# Substitutions in an antibody Fv against F1RD40

The surface this antibody Fv covers combines strands, short helical segments and loops, with charged, polar and nonpolar side chains close together. It belongs to the protein with UniProt accession F1RD40, of which the sequence here may be a single domain.

Target sequence: FNISVQSGYEAISQELCVVTCLKDLTSVVDIKTSSRPAMIGSLTDGSTETFWESGDEDKNKTKSITISCVKGINASYVSVHVDNSRDIGNKVTSMIFLCGKAVEDLCRIKQIDLDSRHMGWVTSELPGGDHHVIKIELKGPENTLRVRQVKVLGWKEGESIKIAGQISASVAQQKNCEA

Starting Fv: VH: QVQLVQSGAEVKKPGASVKVSCKASGYTFTKYDINWVRQATGQGLEWMGWMNPYSGDTYYAQKFQGRVTMTRNTSISTAYMELSSLRSEDTAVYYCAREGWDYNYFDYWGQGTTVTVSS VL: QSVLTQPPSVSAAPGQKVTISCSGSSSNIGDNYVSWYQQLPGTAPKLLIYENNKRPSGIPDRFSGSKSGTSATLGITGLQTGDEADYYCGTWDSSLSAGYVFGGGTKLTVL

A model of the two together, with the target as the first chain:
């Protein structure tokens, strides 16, 4: 379904960085999982060959990944990589994206349903403003599920707008081009 | 303010059942699981199981399978734990506790309900 | 399931530091977040530490938590007489009969 997610993610990431000064913030946000926190490193290691697999400490509860941004970090997009073609017994068929100021203050942004053979990135744009917490609720037909990567795109407050190194000199005037 | 208020002390005979209530306030009752924990006099804490107030789903510790039932009434934000076939070793203080949003920790506890099982 | 081992008691003078250990296995402390609870005499337990080392609102920073391998540690500095209580570690155990487990508890005496 998300036919352009793989290539679209990379292309969107570069295009958004040029146009909106967005950066990959994955290494500077705090990521938690509803279960098996020892496997969180597999979500951020840059490899789609590793995975986080949900654990039985989730019980029948909603399985989730929670991303927290410290002051000065503004997330604009979140992307989740799943591979239902390899993860036959651990498929993800639905994702619900939520955000807010705190975990008790979350609003649903979007639900994305995936077919049983989906492979690739699933991306949600985040609303602007004062959101410090992003939650991704995960559903699948099995008792456990797998996610292979998470990425966060956004910007840091107070970070230099030295975009001459990113773009040709003519683009320096277009740092306001996002609107 | 989050608060869990439990029903009063109970005295029961062996073989009877007891049903303890836990009324929640100060938060959205259906968003957080309720766990039940007991503590015999001078002893440690013993987890009994959890109940999801939204779905009504439950999970019971193996020791209590077949004797415990956890339920709720969402219209009055109240959780219940019923323990059947009581024995003297079931004499304990029974607590309800709210599970935190991120699961597997208990951030608010009821005051406890003393259940005494004696002949 | 006394799978989480704590010392039965510890003691220290006011103002001193104490640590309380909690030893488990890969199926509990190793794989899962650890929490700590304080139980003052005659009261319900109260959450002190969750997610290994985080404090809920209202818990002073003289309480700290850490985890290494299959062991967790609660640290208390600047001991006060009001800290005299029983302390329990707790975590999920993913073994065959999966469930939440508490340590046996540690009685802290402030002399």
């Amino acid at each position: 379904f998300n036919i352009s997610v793989q290539s679209g993610y990379e292309a969107i990431s570069q295009e958004l960085c040029v146009v909106t000064c967005l950066k990959d913030l994955t290494s500077v946000v705090d990521i938690k999982t509803s279960s098996r926190p020892a496997m969180i490193g597999s979500l951020t290691d840059g490899s789609t060959e590793t995975f986080w697999e949900s654990g039985d400490e989730d019980k029948n509860k909603t399985k989730s990944i929670t991303i927290s941004c410290v002051k000065g970090i503004n997330a604009s997009y979140v992307s989740v990589h799943v591979d239902n073609s390899r993860d036959i017994g651990n498929k993800v068929t639905s994702m619900i994206f939520l955000c807010g100021k705190a975990v008790e203050d979350l609003c649903r942004i979007k639900q994305i349903d995936l077919d049983s053979r989906h492979m690739g990135w699933v991306t949600s744009e985040l609303p602007g403003g004062d959101h410090h917490v992003i939650k991704i609720e995960l559903k699948g037909p099995e008792n456990t599920l797998r996610v292979r990567q998470v990425k966060v795109l956004g910007w840091k407050e107070g970070e230099s707008i030295k975009i001459a190194g990113q773009i040709s000199a003519s683009v320096a005037q277009q740092k306001n081009c996002e609107a | 303010q989050v608060q869990l208020v439990q029903s009063g002390a109970e005295v029961k005979k062996p073989g009877a059942s007891v049903k303890v209530s836990c009324k929640a306030s100060g938060y959205t009752f259906t968003k957080y699981d309720i766990n039940w924990v007991r503590q015999a006099t001078g002893q440690g804490l013993e987890w009994m199981g959890w109940m999801n107030p939204y779905s009504g789903d439950t999970y019971y510790a193996q020791k209590f399978q077949g004797r415990v039932t956890m339920t709720r009434n969402t219209s009055i934000s109240t959780a219940y734990m019923e323990l059947s076939s009581l024995r003297s070793e079931d004499t304990a203080v029974y607590y309800c506790a709210r599970e935190g949003w991120d699961y597997n920790y208990f951030d608010y506890w009821g005051q406890g309900t003393t259940v005494t099982v004696s002949s | 399931q006394s799978v989480l081992t704590q010392p039965p008691s510890v003691s220290a003078a006011p103002g001193q530091k104490v640590t309380i250990s909690c030893s488990g296995s890969s199926s509990n402390i190793g794989d899962n977040y650890v929490s700590w609870y304080q139980q003052l005499p005659g009261t319900a337990p109260k959450l002190l530490i969750y997610e290994n080392n985080k404090r809920p609102s209202g818990i002073p920073d003289r309480f700290s938590g850490s985890k290494s391998g299959t062991s967790a540690t609660l640290g208390i500095t600047g001991l006060q007489t009001g800290d005299e209580a029983d302390y329990y570690c707790g975590t999920w155990d993913s073994s065959l009969s999966a469930g939440y487990v508490f340590g046996g508890g540690t009685k802290l005496t402030v002399l």

All structures and binding effects are computed, not measured. Numbering runs sequentially along each chain, without an antibody scheme. Each candidate is built on and compared with the reference, the best design so far.

## Heavy Lys31→Glu + light Glu51→Asp + light Ser94→Asn

Against the starting reference, this candidate ties on predicted affinity, both faring poorly. It reverses a charge in CDR-H1, shortens an acid in CDR-L2 and adds an amide in CDR-L3. Neither design docks reliably enough to assign contacts, and the reference stays.

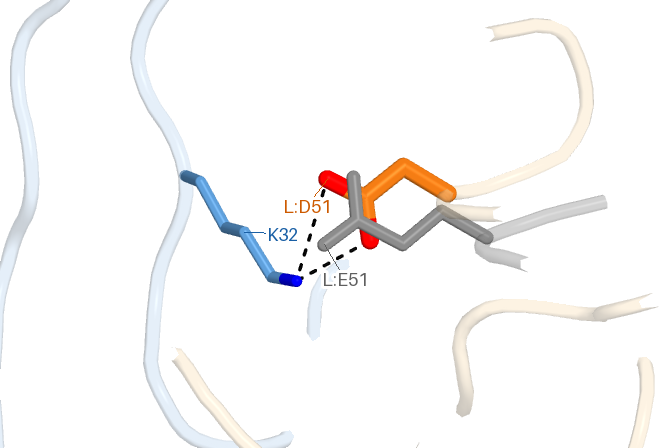
Light Glu51→Asp is shown with target Lys32, with the old side chain gray, the new one orange and the target blue. In every panel, a dashed line is a polar contact in that particular model; only those that persist from model to model count as bonds in the text.

## Heavy Lys31→Asp + heavy Asn104→Gln + light Glu51→Asp

With these substitutions, computed affinity matches that of the poor reference. CDR-H1 again turns more acidic and a CDR-H3 amide lengthens, but the binding orientation remains uncertain. Despite the tie, this candidate becomes the reference, and all three substitutions carry forward.

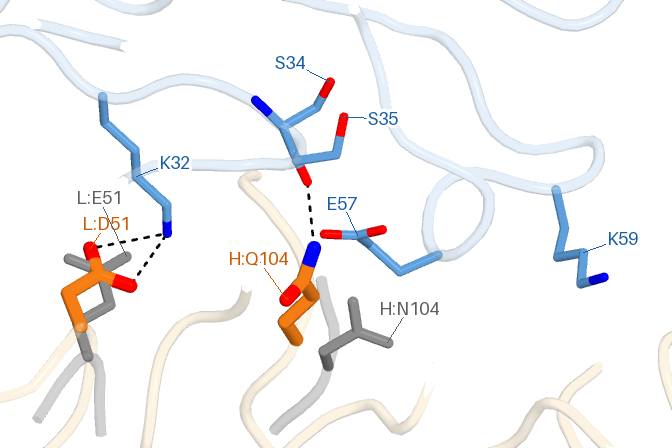
Heavy Asn104→Gln + light Glu51→Asp are shown with target Lys32, Ser34, Ser35, Glu57 and Lys59.

## Heavy Asp102→Gly + heavy Gln104→Asp

Placed in the reference, this pair seems inconsequential for predicted binding. It moves a negative charge along CDR-H3 and introduces a flexible glycine. There is still no dependable interface to interpret, and neither substitution is kept.

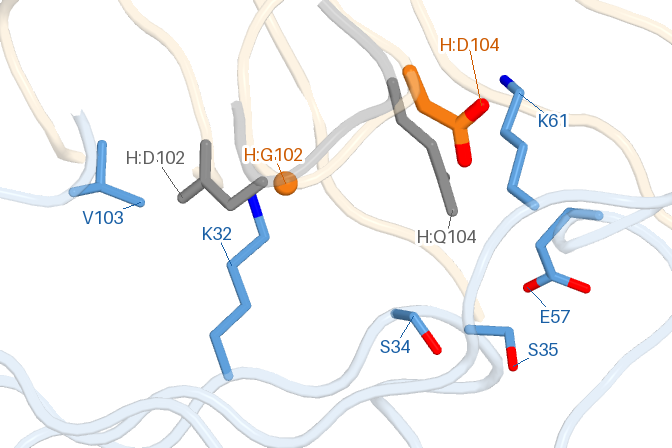
Heavy Asp102→Gly + heavy Gln104→Asp are shown with target Lys32, Ser34, Glu57, Lys61 and Val103.

## Heavy Trp101→Phe + heavy Gln104→Pro + light Asn32→Lys

Should the binder carry these substitutions, its affinity is expected to rise sharply. A well-defined complex now appears. In CDR-H3, heavy Phe101 rests against target Val103 and Glu104, while heavy Pro104 grazes target Glu57. In CDR-L1, light Lys32 forms salt bridges with target Asp56 and Glu57, although it also lies near the like charge of target Arg36.

The lysine plausibly complements the acidic pair, the phenyl ring covers nonpolar surface, and proline may stiffen the loop. Their contributions cannot be separated. This candidate becomes the reference.

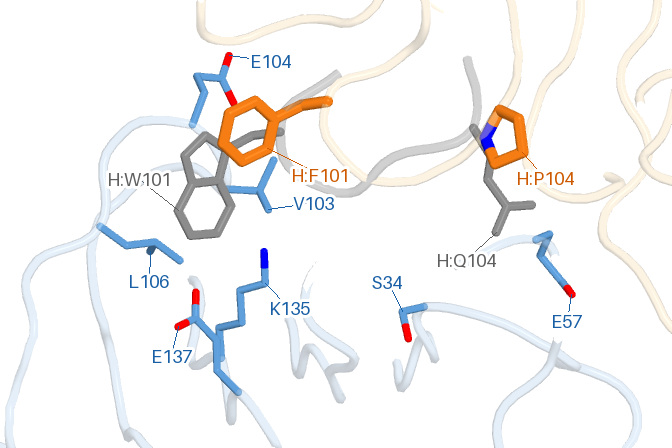
Heavy Trp101→Phe + heavy Gln104→Pro are shown with target Glu57, Val103, Glu104, Leu106 and Lys135.

## Heavy Asp31→Ser + light Ser35→His

This pair counts as a predicted loss for binding. Neither position, in CDR-H1 and CDR-L1 respectively, holds a steady target contact before or after. Elsewhere, heavy Phe101 loses its packing with target Val103, and heavy Asp102 and light Asp51 lose theirs with target Lys32, while heavy Pro104 settles against target Glu57. The effect is probably indirect, and the reference stays.

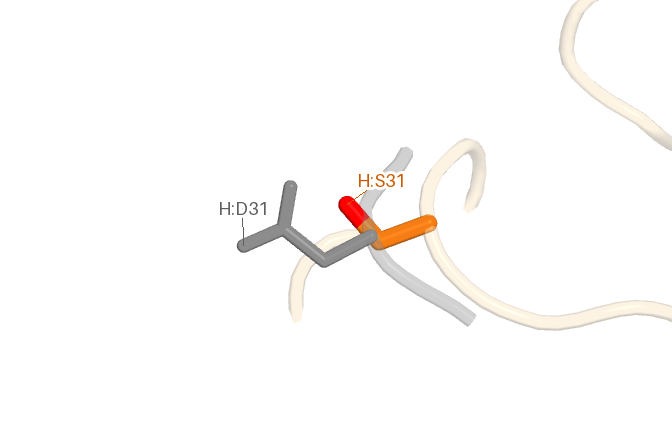
Heavy Asp31→Ser is shown, with no target residue close enough to draw.

## Heavy Asp31→Ser + light Tyr100→Ile

In the model, these substitutions leave the binder about as sticky as the reference. Neither site engages the target with either side chain, which may explain why removing a CDR-H1 charge and a CDR-L3 aromatic ring is tolerated. Neither substitution is kept.

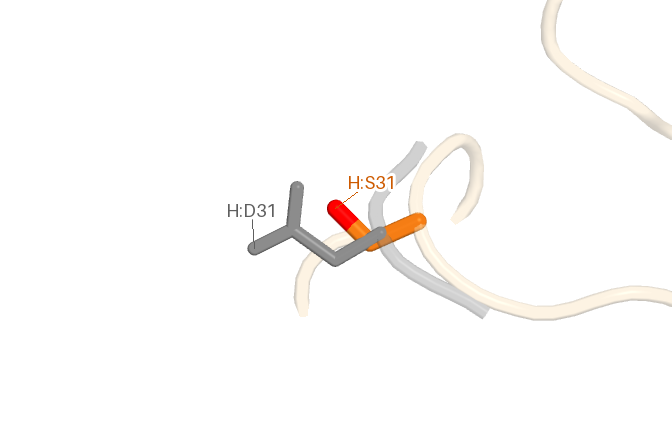
Heavy Asp31→Ser appears without any nearby target residue.

## Heavy Asn52→Ser

Against the reference, this candidate roughly ties on predicted affinity. Neither asparagine nor the shorter serine holds the target from this CDR-H2 position. Heavy Pro104 gains packing with target Glu57 while heavy Asp102 loses packing with target Lys32, apparently with little net effect. The reference stays.

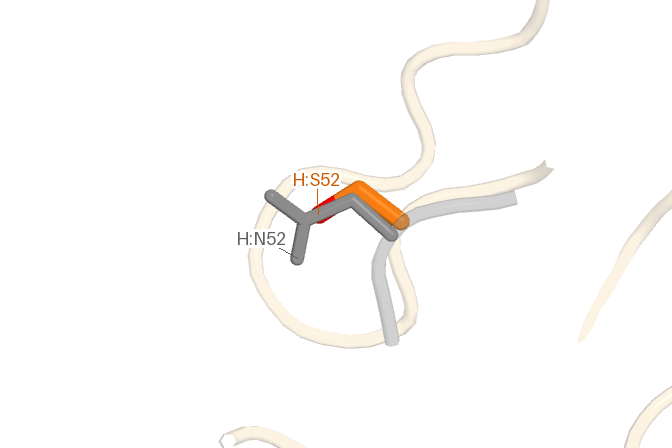
Heavy Asn52→Ser is shown, with no target residue in drawing range.

## Heavy Asp33→Tyr + heavy Phe101→Asn + light Asp31→Ile

With these substitutions, computed affinity decreases relative to the reference. Heavy Asp33 in CDR-H1 gives up its salt bridge to target Lys59, and light Asp31 in CDR-L1 its bridge to target Arg36. The new tyrosine lies against target Lys59 and Lys61 and hydrogen-bonds to target Asn60, while the isoleucine meets target Ala38. Heavy Asn101 only brushes target Lys61, abandoning the phenylalanine's partners.

Heavy Gly100 and Tyr103 gain contacts, but light Trp92 loses its hydrogen bond to target Asp56. The new contacts apparently cannot repay the lost charge pairs and aromatic packing. The candidate is set aside.

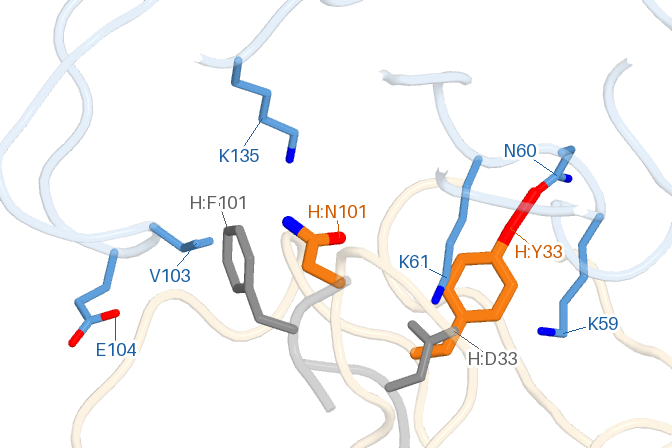
Heavy Asp33→Tyr + heavy Phe101→Asn are shown with target Lys59, Asn60, Lys61, Val103 and Glu104.

## Heavy Phe101→Trp + heavy Pro104→Asn + light Ser35→His

Placed in the reference, this combination seems unfavorable to predicted binding. It restores the starting CDR-H3. Heavy Trp101 still covers target Val103 and adds a hydrogen bond to its backbone, heavy Asn104 skims target Ser34, Glu57 and Lys59, and light His35 makes no lasting contact.

Heavy Tyr103 loses its packing and hydrogen bond with target Glu57, engaging target Lys61 and the Thr62 backbone instead. Phenylalanine and proline may position this tyrosine better, though the histidine could also contribute. The reference stays.

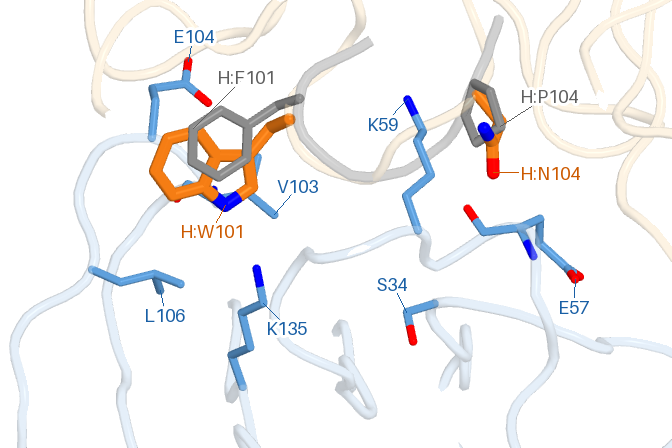
Heavy Phe101→Trp + heavy Pro104→Asn are shown with target Ser34, Glu57, Lys59, Val103 and Glu104.

## Heavy Asp31→Ser + heavy Asn35→His

This pair counts as a predicted win for binding. Neither CDR-H1 position steadily touches the target before or after, but the interface shifts. Heavy Trp50 gains packing with target Asn60, and heavy Phe101 gains packing with target Thr66 and a backbone hydrogen bond to target Lys32. Heavy Asp102 gives up its salt bridge and packing with that lysine.

Heavy Ser31 brings no gain in earlier combinations, so the histidine may be reshaping neighboring loops, but it is never tested alone. Both substitutions enter the reference.

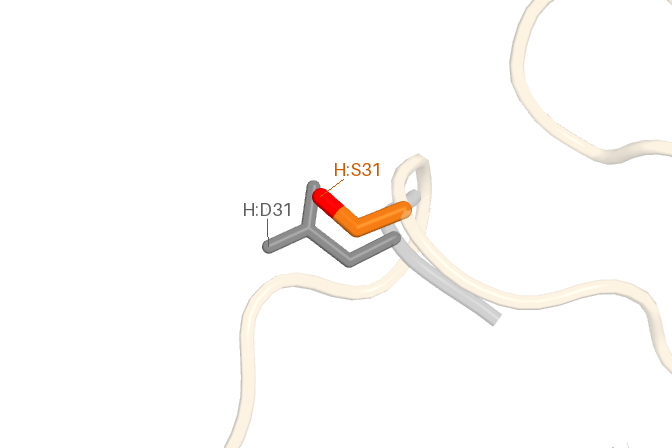
Heavy Asp31→Ser is shown, with no target residue near enough to include.

## Light Asp31→Val + light Lys32→Phe

Should the binder carry this pair, its affinity is expected to fall steeply. Light Val31 touches target Ala38 in place of the salt bridge to target Arg36. Light Phe32 still lies against target Glu57 but cannot pair with its charge or that of target Asp56. Heavy Trp50, Asn52 and Asp57 also lose hold of target Asn60. Nonpolar side chains seem poor replacements on this charged patch, and the reference stays.

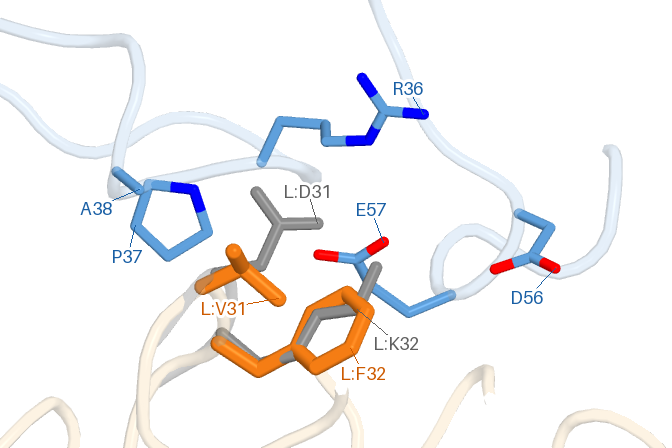
Light Asp31→Val + light Lys32→Phe are shown with target Arg36, Pro37, Ala38, Asp56 and Glu57.

## Heavy Tyr105→Ser

In the model, this substitution makes the binder less sticky toward the target. The CDR-H3 tyrosine only grazes target Lys32, and serine makes no steady contact. However, heavy Trp50 and Asn52 lose their contacts with target Asn60, and the backbone hydrogen bond to target Lys32 passes from heavy Phe101 to heavy Asp102. The ring probably supports the loops that do the binding. The reference keeps its tyrosine.

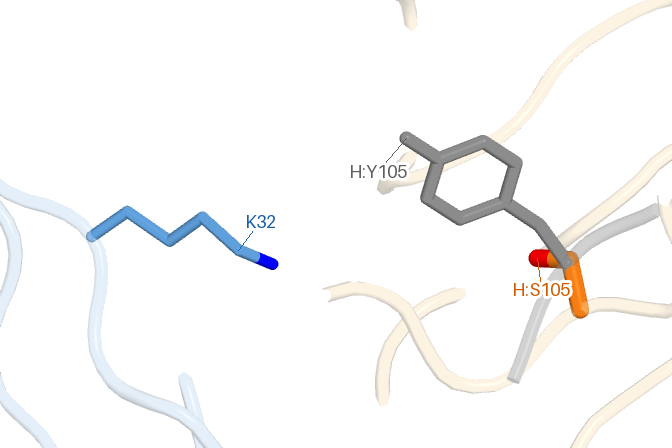
Heavy Tyr105→Ser is shown with target Lys32.

## Heavy Asn52→Ser + light Ser35→His + light Tyr100→Val

Against the reference, this candidate roughly ties on predicted affinity. In the current reference, heavy Asn52 hydrogen-bonds to target Asn60, and serine loses that bond. Neither light position engages the target. The bond appears dispensable in this combination, perhaps because water can replace it. The reference stays.

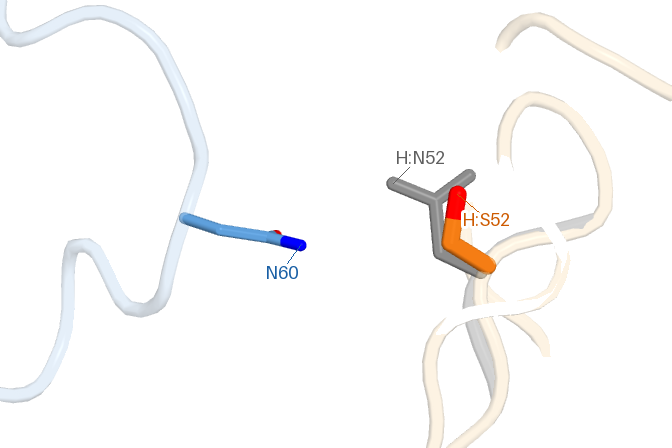
Heavy Asn52→Ser is shown with target Asn60.

## Heavy Phe101→Leu + light Ser35→His + light Tyr100→Val

With these substitutions, computed affinity decreases slightly relative to the reference. Heavy Phe101 lies against target Thr66, Val103, Leu106 and Lys135, whereas leucine retains only the valine. The backbone hydrogen bond to target Lys32 disappears, as does the bond from heavy Asp102 to target Ser64.

The light substitutions again make no steady contact and are tolerated in the preceding candidate, so the lost ring is the likelier cause. None is kept.

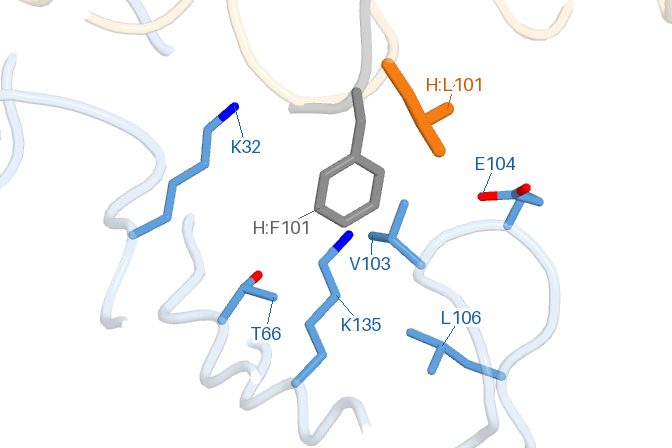
Heavy Phe101→Leu is shown with target Lys32, Thr66, Val103, Leu106 and Lys135.

## The resulting design

The best design carries heavy Lys31→Ser + heavy Asn35→His + heavy Trp101→Phe + heavy Asn104→Pro + light Asn32→Lys + light Glu51→Asp. Its interface is modelled with confidence, and it is predicted to bind far better than the start.

Final Fv: VH: QVQLVQSGAEVKKPGASVKVSCKASGYTFTSYDIHWVRQATGQGLEWMGWMNPYSGDTYYAQKFQGRVTMTRNTSISTAYMELSSLRSEDTAVYYCAREGFDYPYFDYWGQGTTVTVSS VL: QSVLTQPPSVSAAPGQKVTISCSGSSSNIGDKYVSWYQQLPGTAPKLLIYDNNKRPSGIPDRFSGSKSGTSATLGITGLQTGDEADYYCGTWDSSLSAGYVFGGGTKLTVL

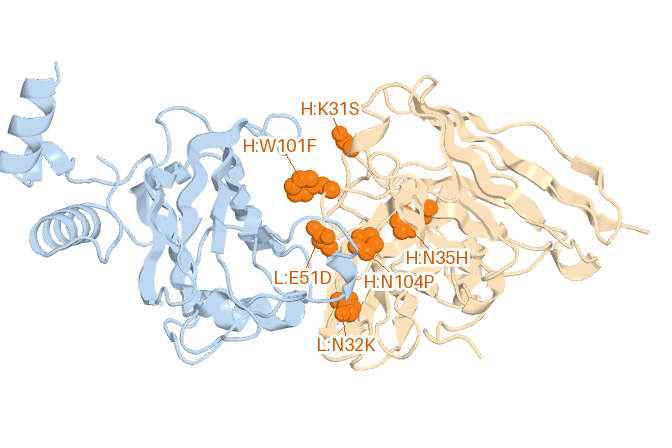
The final complex shows the target in pale blue and the binder in pale orange, with side chains that differ from the start as orange spheres.

## What this target wants from a binder

The predictions favor charges matched patch by patch. Acids at heavy 33 and 99 meet target Lys59, the latter also reaching target Lys61. Heavy Asp102 pairs with target Lys135, light Asp31 with target Arg36, and light Asp51 with target Lys32. Conversely, light Lys32 answers target Asp56 and Glu57, and light Lys54 answers target Asp30.

They also favor aromatic packing among these charges: heavy Phe101 on the patch around target Val103, heavy Tyr103 and light Trp92 at target Glu57, heavy Trp50 along target Lys59 and Asn60, and light Tyr33 against target Lys32 and Pro37. Many of these charged and aromatic positions are never varied, so their roles rest on modelled contacts alone. Heavy His35, Pro104 and Tyr105 may support the loop shapes.

The predictions discourage trading salt bridges for nonpolar contact, especially at light 31 and 32 together, and shrinking heavy Tyr105 to serine merely because it makes little contact. Every combination that replaces heavy Phe101 also fares worse, though only slightly with leucine.